# Nanobody substitutions at the surface of an MscS domain

The target was a mechanosensitive ion channel MscS C-terminal domain-containing protein.

Target sequence: MEKRRIHFTFGVVYGTSTKKLKKILGIVKDIFNEIELADIDRVHFKEFGDFSLNFEVAYYIGTGDYNKYMDVQQEINFALKEQFEKEGIEFAYPTQTIFVNK

Starting nanobody, numbered sequentially along the chain: EVQLLESGGGLVQPGGSLRLSCAASGRTDSIYAMGWFRQAPGKGREFVATIGWKLGIKYYGDSVKGRFTISRDNSKNTAYLQMNSLRAEDTAVYYCAATTRPPRYYLEEGGYDYWGQGTQVTVSS

Modelled complex:
């Protein structure tokens, strides 16, 4: 069974400090050190988005079974959510600035 | 150069509980995960549970889900396996295992580099 290379992205709010941005890289690597079947290739703070500071993750997965791949990705997502809650890191959401006259 | 020492095994009645401990010593700063396997007479080693050392991500074998709980105390370099609602088929030698390589196959015997001597758990009336 050949390895598959998977990409996914996520974004955090612009208010996220540089210290926390650097910590996100370690958090992602730590998650992949504990997730079955998944080998991280890279994680980067990739770009400044419209309302988010965007990260890209690439990893290899050692299965061709789509359901097993989705289970692994789900575990990564749960772990990421949990660690962000612990560390006070907030996922991005669309934002607008509205000015209201008296 | 990681050494693992299991303790806490013994004889227990069906429905009872036991708590196993596995203390790691030596080059413990490189442990990525610790887990438990068990071997009944005449059988191969069966995966029981594993826990990632830094974040605590856990996996359980299907036969023990809901009854066993794995945990760890990083300050003592010790993993614990709380075994509840024990059944006769849980009778086995329980082996602690650890890996110091990035995890690949946590659910398989071959994913672990270091092994304890084993502790006997016997579930009998």
């Amino acid at each position: 069974m050949e390895k598959r290379r998977i990409h996914f992205t996520f974004g955090v709010v612009y208010g996220t400090s540089t210290k926390k941005l650097k910590k996100i890289l370690g958090i992602v690597k730590d998650i992949f050190n504990e997730i079955e079947l998944a080998d991280i290739d890279r994680v980067h703070f990739k770009e400044f988005g419209d309302f988010s500071l965007n990260f890209e993750v690439a990893y290899y997965i050692g299965t061709g079974d789509y359901n097993k791949y989705m289970d692994v990705q789900q575990e990564i997502n749960f772990a990421l959510k949990e660690q962000f809650e612990k560390e006070g890191i907030e996922f991005a959401y669309p934002t607008q600035t509205i000015f209201v006259n008296k | 150069e990681v050494q693992l020492l299991e303790s806490g095994g013994g004889l227990v009645q069906p429905g009872g509980s036991l708590r196993l401990s596995c203390a790691a010593s030596g080059r413990t700063d490189s442990i990525y995960a610790m887990g438990w396997f068990r071997q009944a007479p005449g059988k191969g080693r069966e995966f029981v549970a594993t826990i990632g050392w830094k974040l605590g991500i856990k996996y359980y074998g299907d036969s023990v889900k809901g009854r066993f709980t794995i945990s760890r105390d990083n300050s003592k370099n010790t993993a614990y396996l709380q075994m509840n609602s024990l059944r006769a088929e849980d009778t086995a030698v329980y082996y602690c295992a650890a890996t110091t390589r990035p995890p690949r196959y946590y659910l398989e015997e071959g994913g672990y580099d270091y092994w304890g001597q084993g502790t006997q758990v016997t579930v009998s009336s």

All structures and outcomes here were computed rather than measured, with binding predicted from a model's score for the interface.

## 1. K54R, P103K, Y112A

Binder K54 formed a salt bridge with target D30, P103 grazed target N33, and Y112 made no steady contact. The candidate ranked worse than the start. R54 kept the bridge and K103 hydrogen-bonded to the target backbone at I35 and E36, but binder R104 and Y105 lost contacts with target L37, perhaps outweighing that gain.

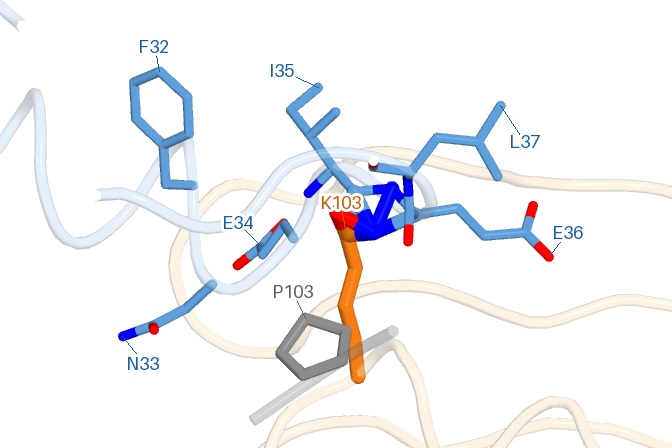
P103K near target N33, I35 and E36, with the old side chain gray, the new one orange and target residues blue. These views use one predicted model apiece and draw its polar contacts as dashes; the description keeps to bonds found in a majority of the models.

## 2. Y32F, P103W, R104I

Binder Y32 and P103 lay by target N33, while R104 bonded to target L37 and paired with D39. Predicted binding was reduced. W103 packed along target L37 to D39, but I104 could not form a salt bridge, a plausible cost.

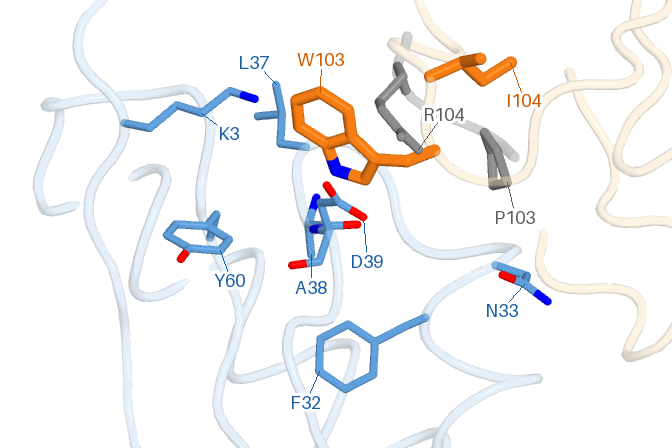
R104I and P103W beside target L37, A38 and D39.

## 3. K54R, L55I, P103K

The substitutions beside target D30 and N33 returned with one at binder L55, which rested against target D30, I31, E34 and Q83. This candidate ranked better and became the running best. R54 and I55 kept their predecessors' contacts. K103 bonded to the target backbone at I35 and A38 and, unlike in candidate 1, paired with D39, which may have helped.

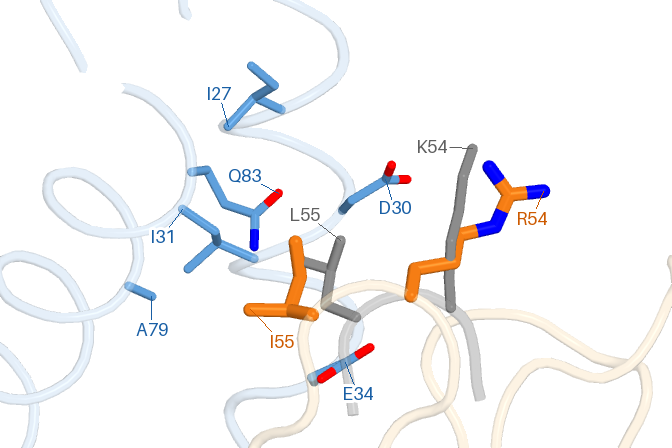
L55I and K54R by target D30, I31, E34 and Q83.

## 4. W53V, Y106R, E109Q

Binder W53 bonded through its backbone to target E34, Y106 bonded to the backbone of target N33, and E109 had no steady partner. Predicted binding improved, and all three substitutions were carried forward. V53 kept the backbone bond, while R106 hydrogen-bonded to target E34 and E36. A more positive CDR3 loop probably suited this acidic surface.

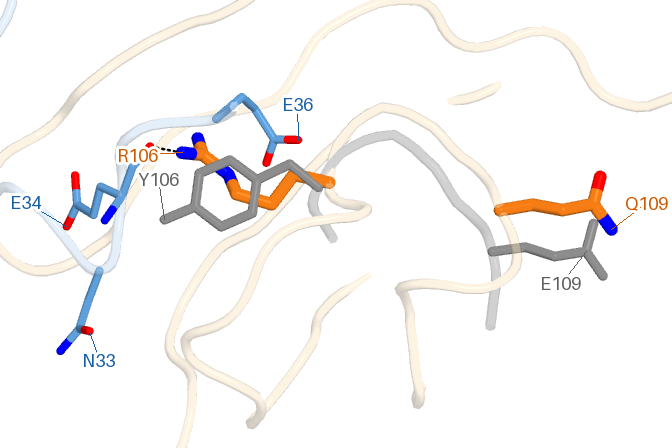
Y106R and E109Q with target N33, E34 and E36.

## 5. Y32M, G52L, Y105K

Binder Y32 packed against and bonded to target N33 and E34, G52 grazed E34, and the Y105 backbone bonded to target E36. The candidate ranked far worse than the running best. The model could not place it reliably; one possibility is that leucine lacked room where glycine had fitted.

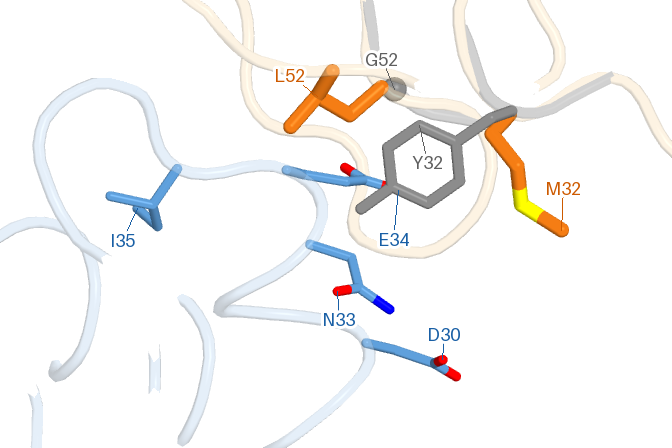
Y32M and G52L laid onto the earlier design's pose, near target N33 and E34.

## 6. Y32R, I55L, R106F

Binder Y32 touched target N33 and E34, I55 sat against the target helices, and R106 bonded to target E34 and E36. This combination was computed to be highly unfavorable. L55 kept the same partners, but R32 found none and F106 merely packed against target E34. The lost hydrogen bonds likely contributed.

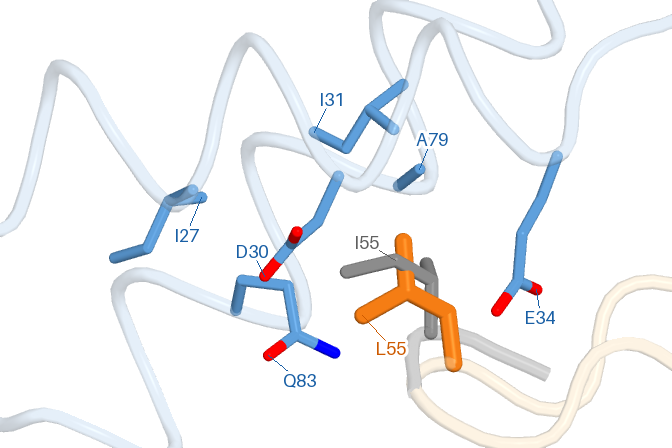
I55L among target D30, I31, E34 and Q83.

## 7. G56E, R104Y, R106F

Binder G56 and R106 bonded to target E34, and R104 paired with target D39. The candidate was predicted to bind more weakly. E56 kept its backbone bond, Y104 disengaged, and F106 offered only packing. Adding an acid while removing two arginines probably matched the target's negative charge poorly.

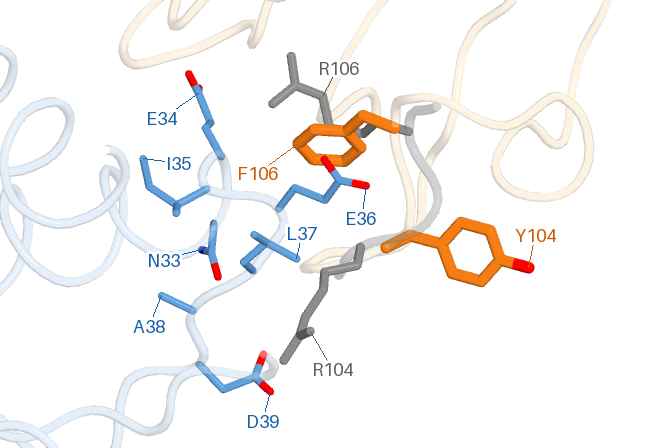
R106F and R104Y along target N33 to D39.

## 8. V53W, I55L, R106W

Binder V53, I55 and R106 all hydrogen-bonded to target E34. Predicted binding fell sharply, and no dependable binding arrangement emerged. Since W53 and L55 restored starting residues, suspicion fell on the bulky, uncharged W106, though its effect was not isolated.

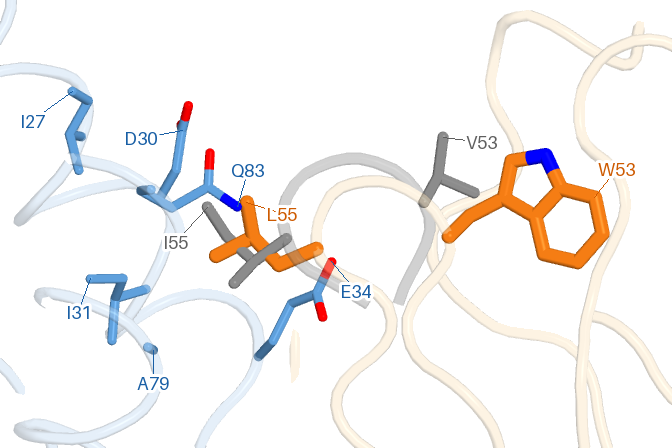
I55L and V53W near target D30, I31 and E34.

## 9. Y32R, A33G, R101K

Binder Y32 bonded to the target backbone at N33 and E34, whereas A33 and R101 had no steady contacts. Superior by the score, this candidate became the running best. R32 now formed a salt bridge with target D30, and K103 gained bonds to the target backbone at F32, I35 and A38. The bridge had been absent in candidate 6, suggesting that it depended on the surrounding residues.

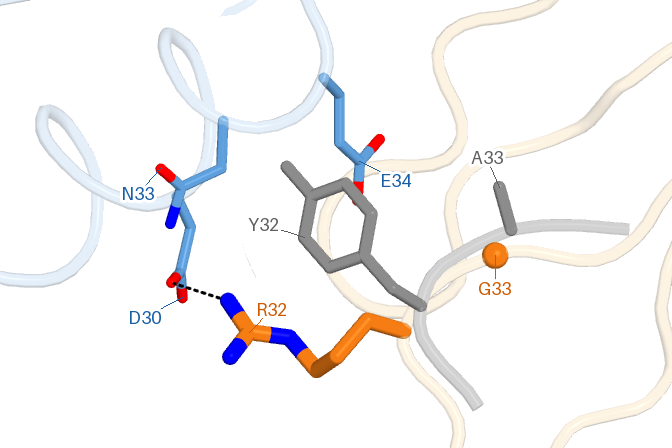
Y32R and A33G with target D30, N33 and E34.

## 10. I31L, Y105W, Y112A

Binder I31 and Y112 lacked steady target contacts, and Y105 only brushed target E36. The candidate ranked far worse and could not be positioned with confidence. Such sparse original contacts did not explain the drop.

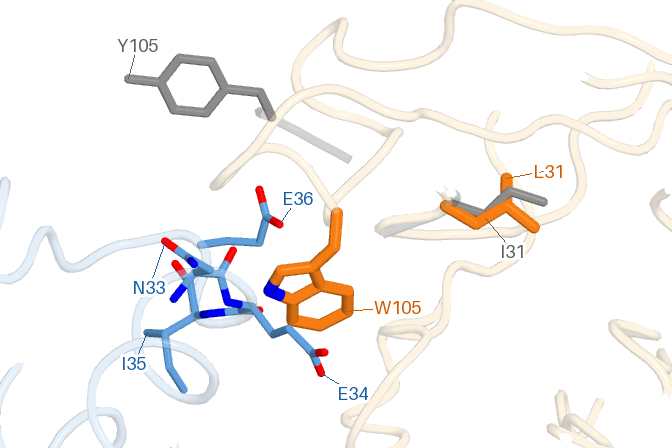
Y105W and I31L laid onto the earlier design's pose, beside target N33 to E36.

## 11. T99S, T100S, Y112A

None of these binder positions touched the target steadily. Predicted binding was reduced. The new residues made no steady contacts either, yet R32 lost its bridge to target D30 and R106 its hydrogen bonds to target E34 and E36. The substitutions may have altered how the loops were supported.

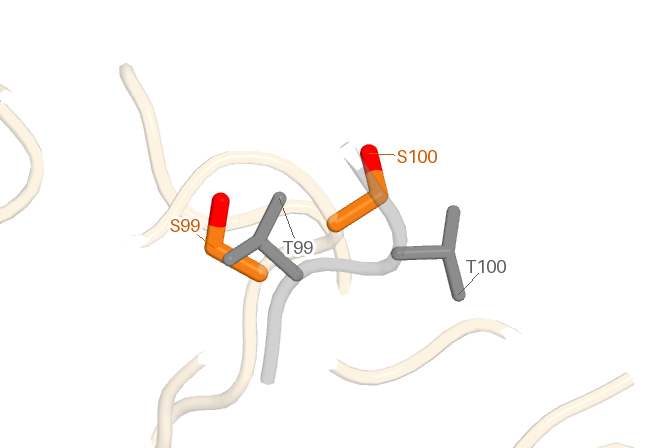
T99S and T100S, with no target residue close enough to draw.

## 12. I57R, Y59N, R106H

Binder I57 packed against target E34 and I35, Y59 bonded to target E36 and E75, and R106 paired with E36. The result was far inferior by the score. R57 reached target E75 and N59 bonded to E36, but H106 made no salt bridge and binder L107 lost its packing. A poorer fit around target I35 and E36 was a likely cause.

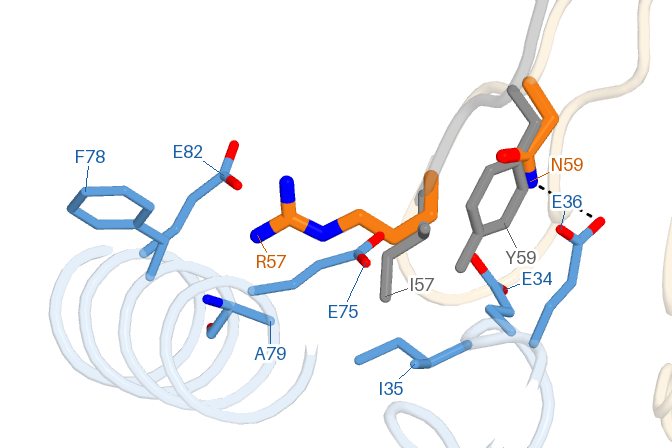
I57R and Y59N near target E34, I35, E36 and E75.

## 13. Y105W, L107E, Y112A

Binder Y105 grazed target E36, L107 packed against it, and Y112 had no steady partner. Predicted binding was essentially unchanged, so the running best stood. E107 brought negative charge near target E36 and R106 lost hydrogen bonds, but binder R104 regained a bridge to target D39, possibly compensating.

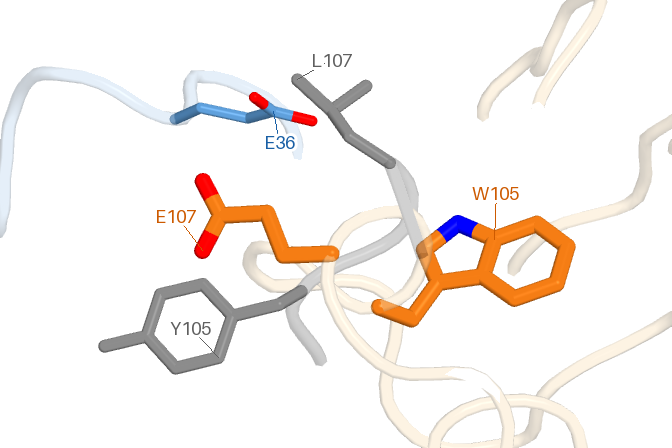
L107E and Y105W by target E36, with the old binder laid onto the new pose.

## 14. R54Y, P102I, Y105F

Binder R54 paired with target D30, while P102 and Y105 brushed target N33 and E36, respectively. The candidate ranked worse. I102 packed against target N33, but neither Y54 nor R32 bridged to D30. Leaving that acid without these partners probably cost more than the packing returned.

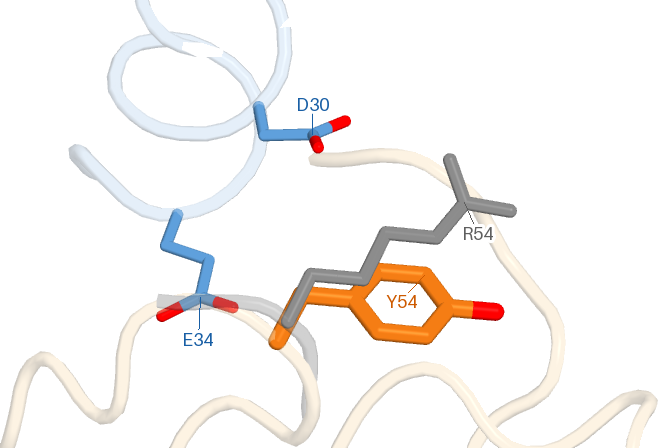
R54Y beside target D30 and E34.

## 15. G52F, Y59P, Y105F

Binder G52 and Y105 lightly touched the target, and Y59 bonded to target E36 and E75. Much weaker binding was predicted. P59 made no steady contact, and F52 packed against target E34 while binder V53 lost its bond there. Added bulk and proline's constrained backbone may have distorted CDR2.

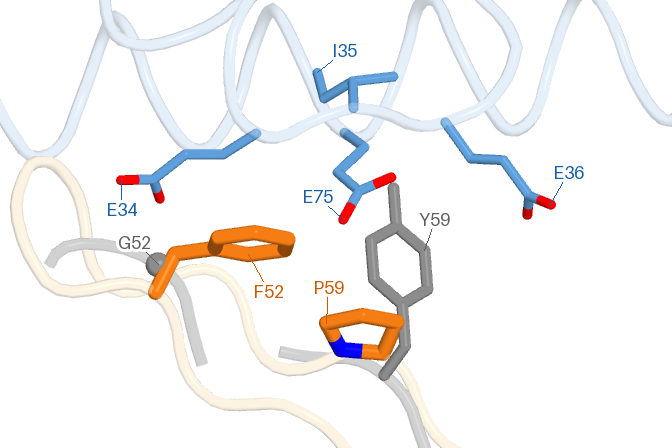
Y59P and G52F with target E34, E36 and E75.

## 16. I55T, P102Y, R106P

Binder I55 packed against target I31 and its neighbors, P102 grazed target N33, and R106 engaged target E34 and E36. Predicted binding was greatly reduced. T55 kept its partners and added a hydrogen bond to E34, but P106 lost contact. Proline has neither a charge nor a backbone NH, which could explain part of the decline.

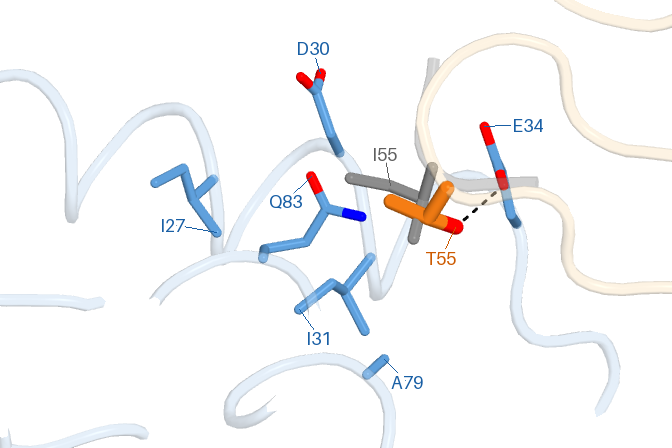
I55T among target D30, I31, E34 and Q83.

## 17. G56V, Y59K, P102T

Binder G56 bonded to target E34, Y59 to target E36 and E75, and P102 brushed target N33. The candidate ranked far worse. K59 gained a salt bridge with target E75, but binder positions 53 to 56 all lost their backbone bonds to E34. Glycine permits turns that valine resists, so the loop may have changed shape.

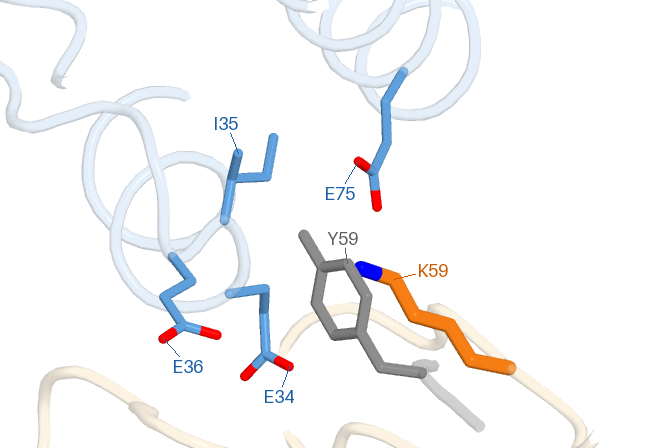
Y59K near target E34, E36 and E75.

## 18. I57M, R104T, Y105D

Binder I57 lay against target E34 and I35, while R104 and Y105 scarcely reached target E36. This candidate ranked about level with the running best and was not kept. M57 extended its packing to target E75, perhaps offsetting repulsion between D105 and target E36 and the loss of binder R106's salt bridge.

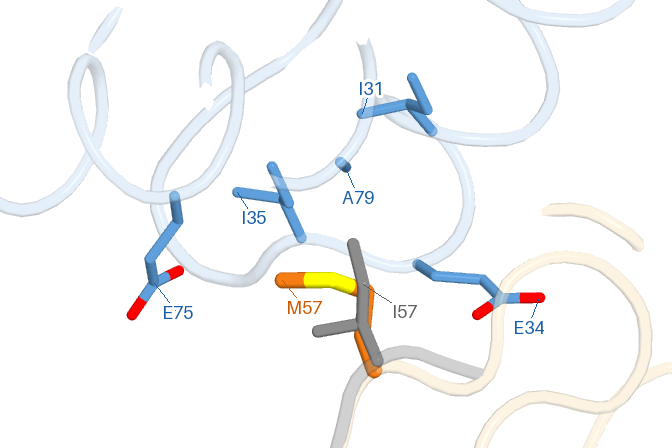
I57M beside target E34, I35 and E75.

## 19. I55T, G56R, R104G

Binder I55 and G56 made backbone bonds to target E34, and R104 grazed target E36. The substitutions were computed to be strongly unfavorable. With no trustworthy pose, the cause remained uncertain, although a disturbed CDR2 turn was plausible.

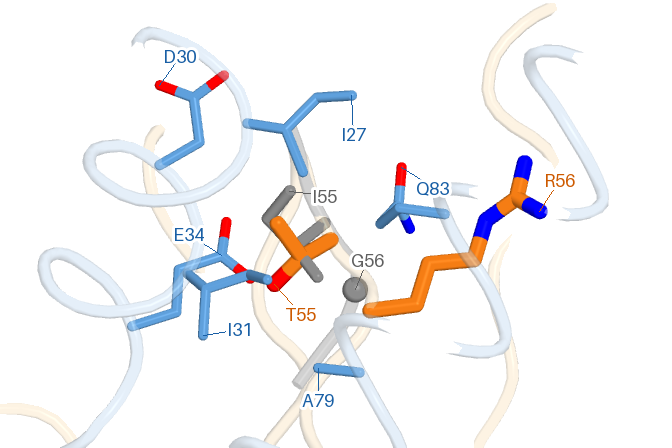
I55T and G56R near target I31, E34 and Q83.

## What the predictions favor

Candidate 9 was the overall best and ranked far better than the start, with a confidently predicted interface. It combined K54R, L55I and P103K with W53V, Y106R and E109Q, followed by Y32R, A33G and R101K.

Final sequence: EVQLLESGGGLVQPGGSLRLSCAASGRTDSIRGMGWFRQAPGKGREFVATIGVRIGIKYYGDSVKGRFTISRDNSKNTAYLQMNSLRAEDTAVYYCAATTKPKRYRLEQGGYDYWGQGTQVTVSS

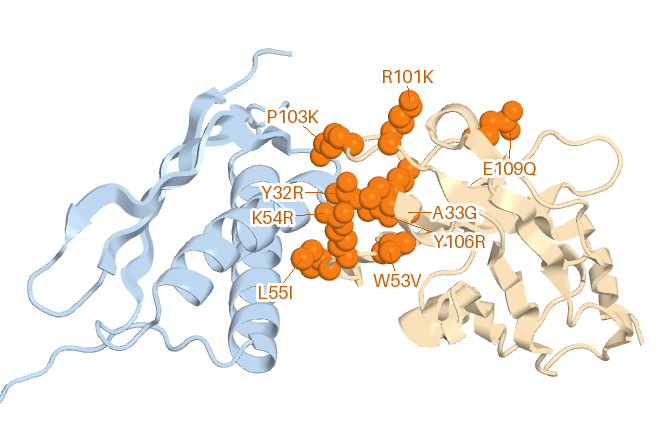
The final complex, with the target pale blue, the binder pale orange and side chains that differ from the start as orange spheres.

Because substitutions came in groups, preferences at single positions are inferences. The predictions favored a CDR2 backbone, at binder positions 53 to 57, that hydrogen-bonded to target E34. Around it, they favored isoleucine at 55 against the target helices, a hydrophobic side chain at 57 against target I35, and tyrosine at 59 reaching target E36 and E75.

They also favored long, positive side chains facing the target's acids: binder R32 and R54 at D30, K103 at D39 and the nearby backbone, and R106 at E36. Binder positions 104, 105 and 107 tolerated change in some combinations.

The changes to avoid, by these predictions, were replacing binder G52 or G56, giving up I55 or Y59, and removing the positive charge at 54 or 106.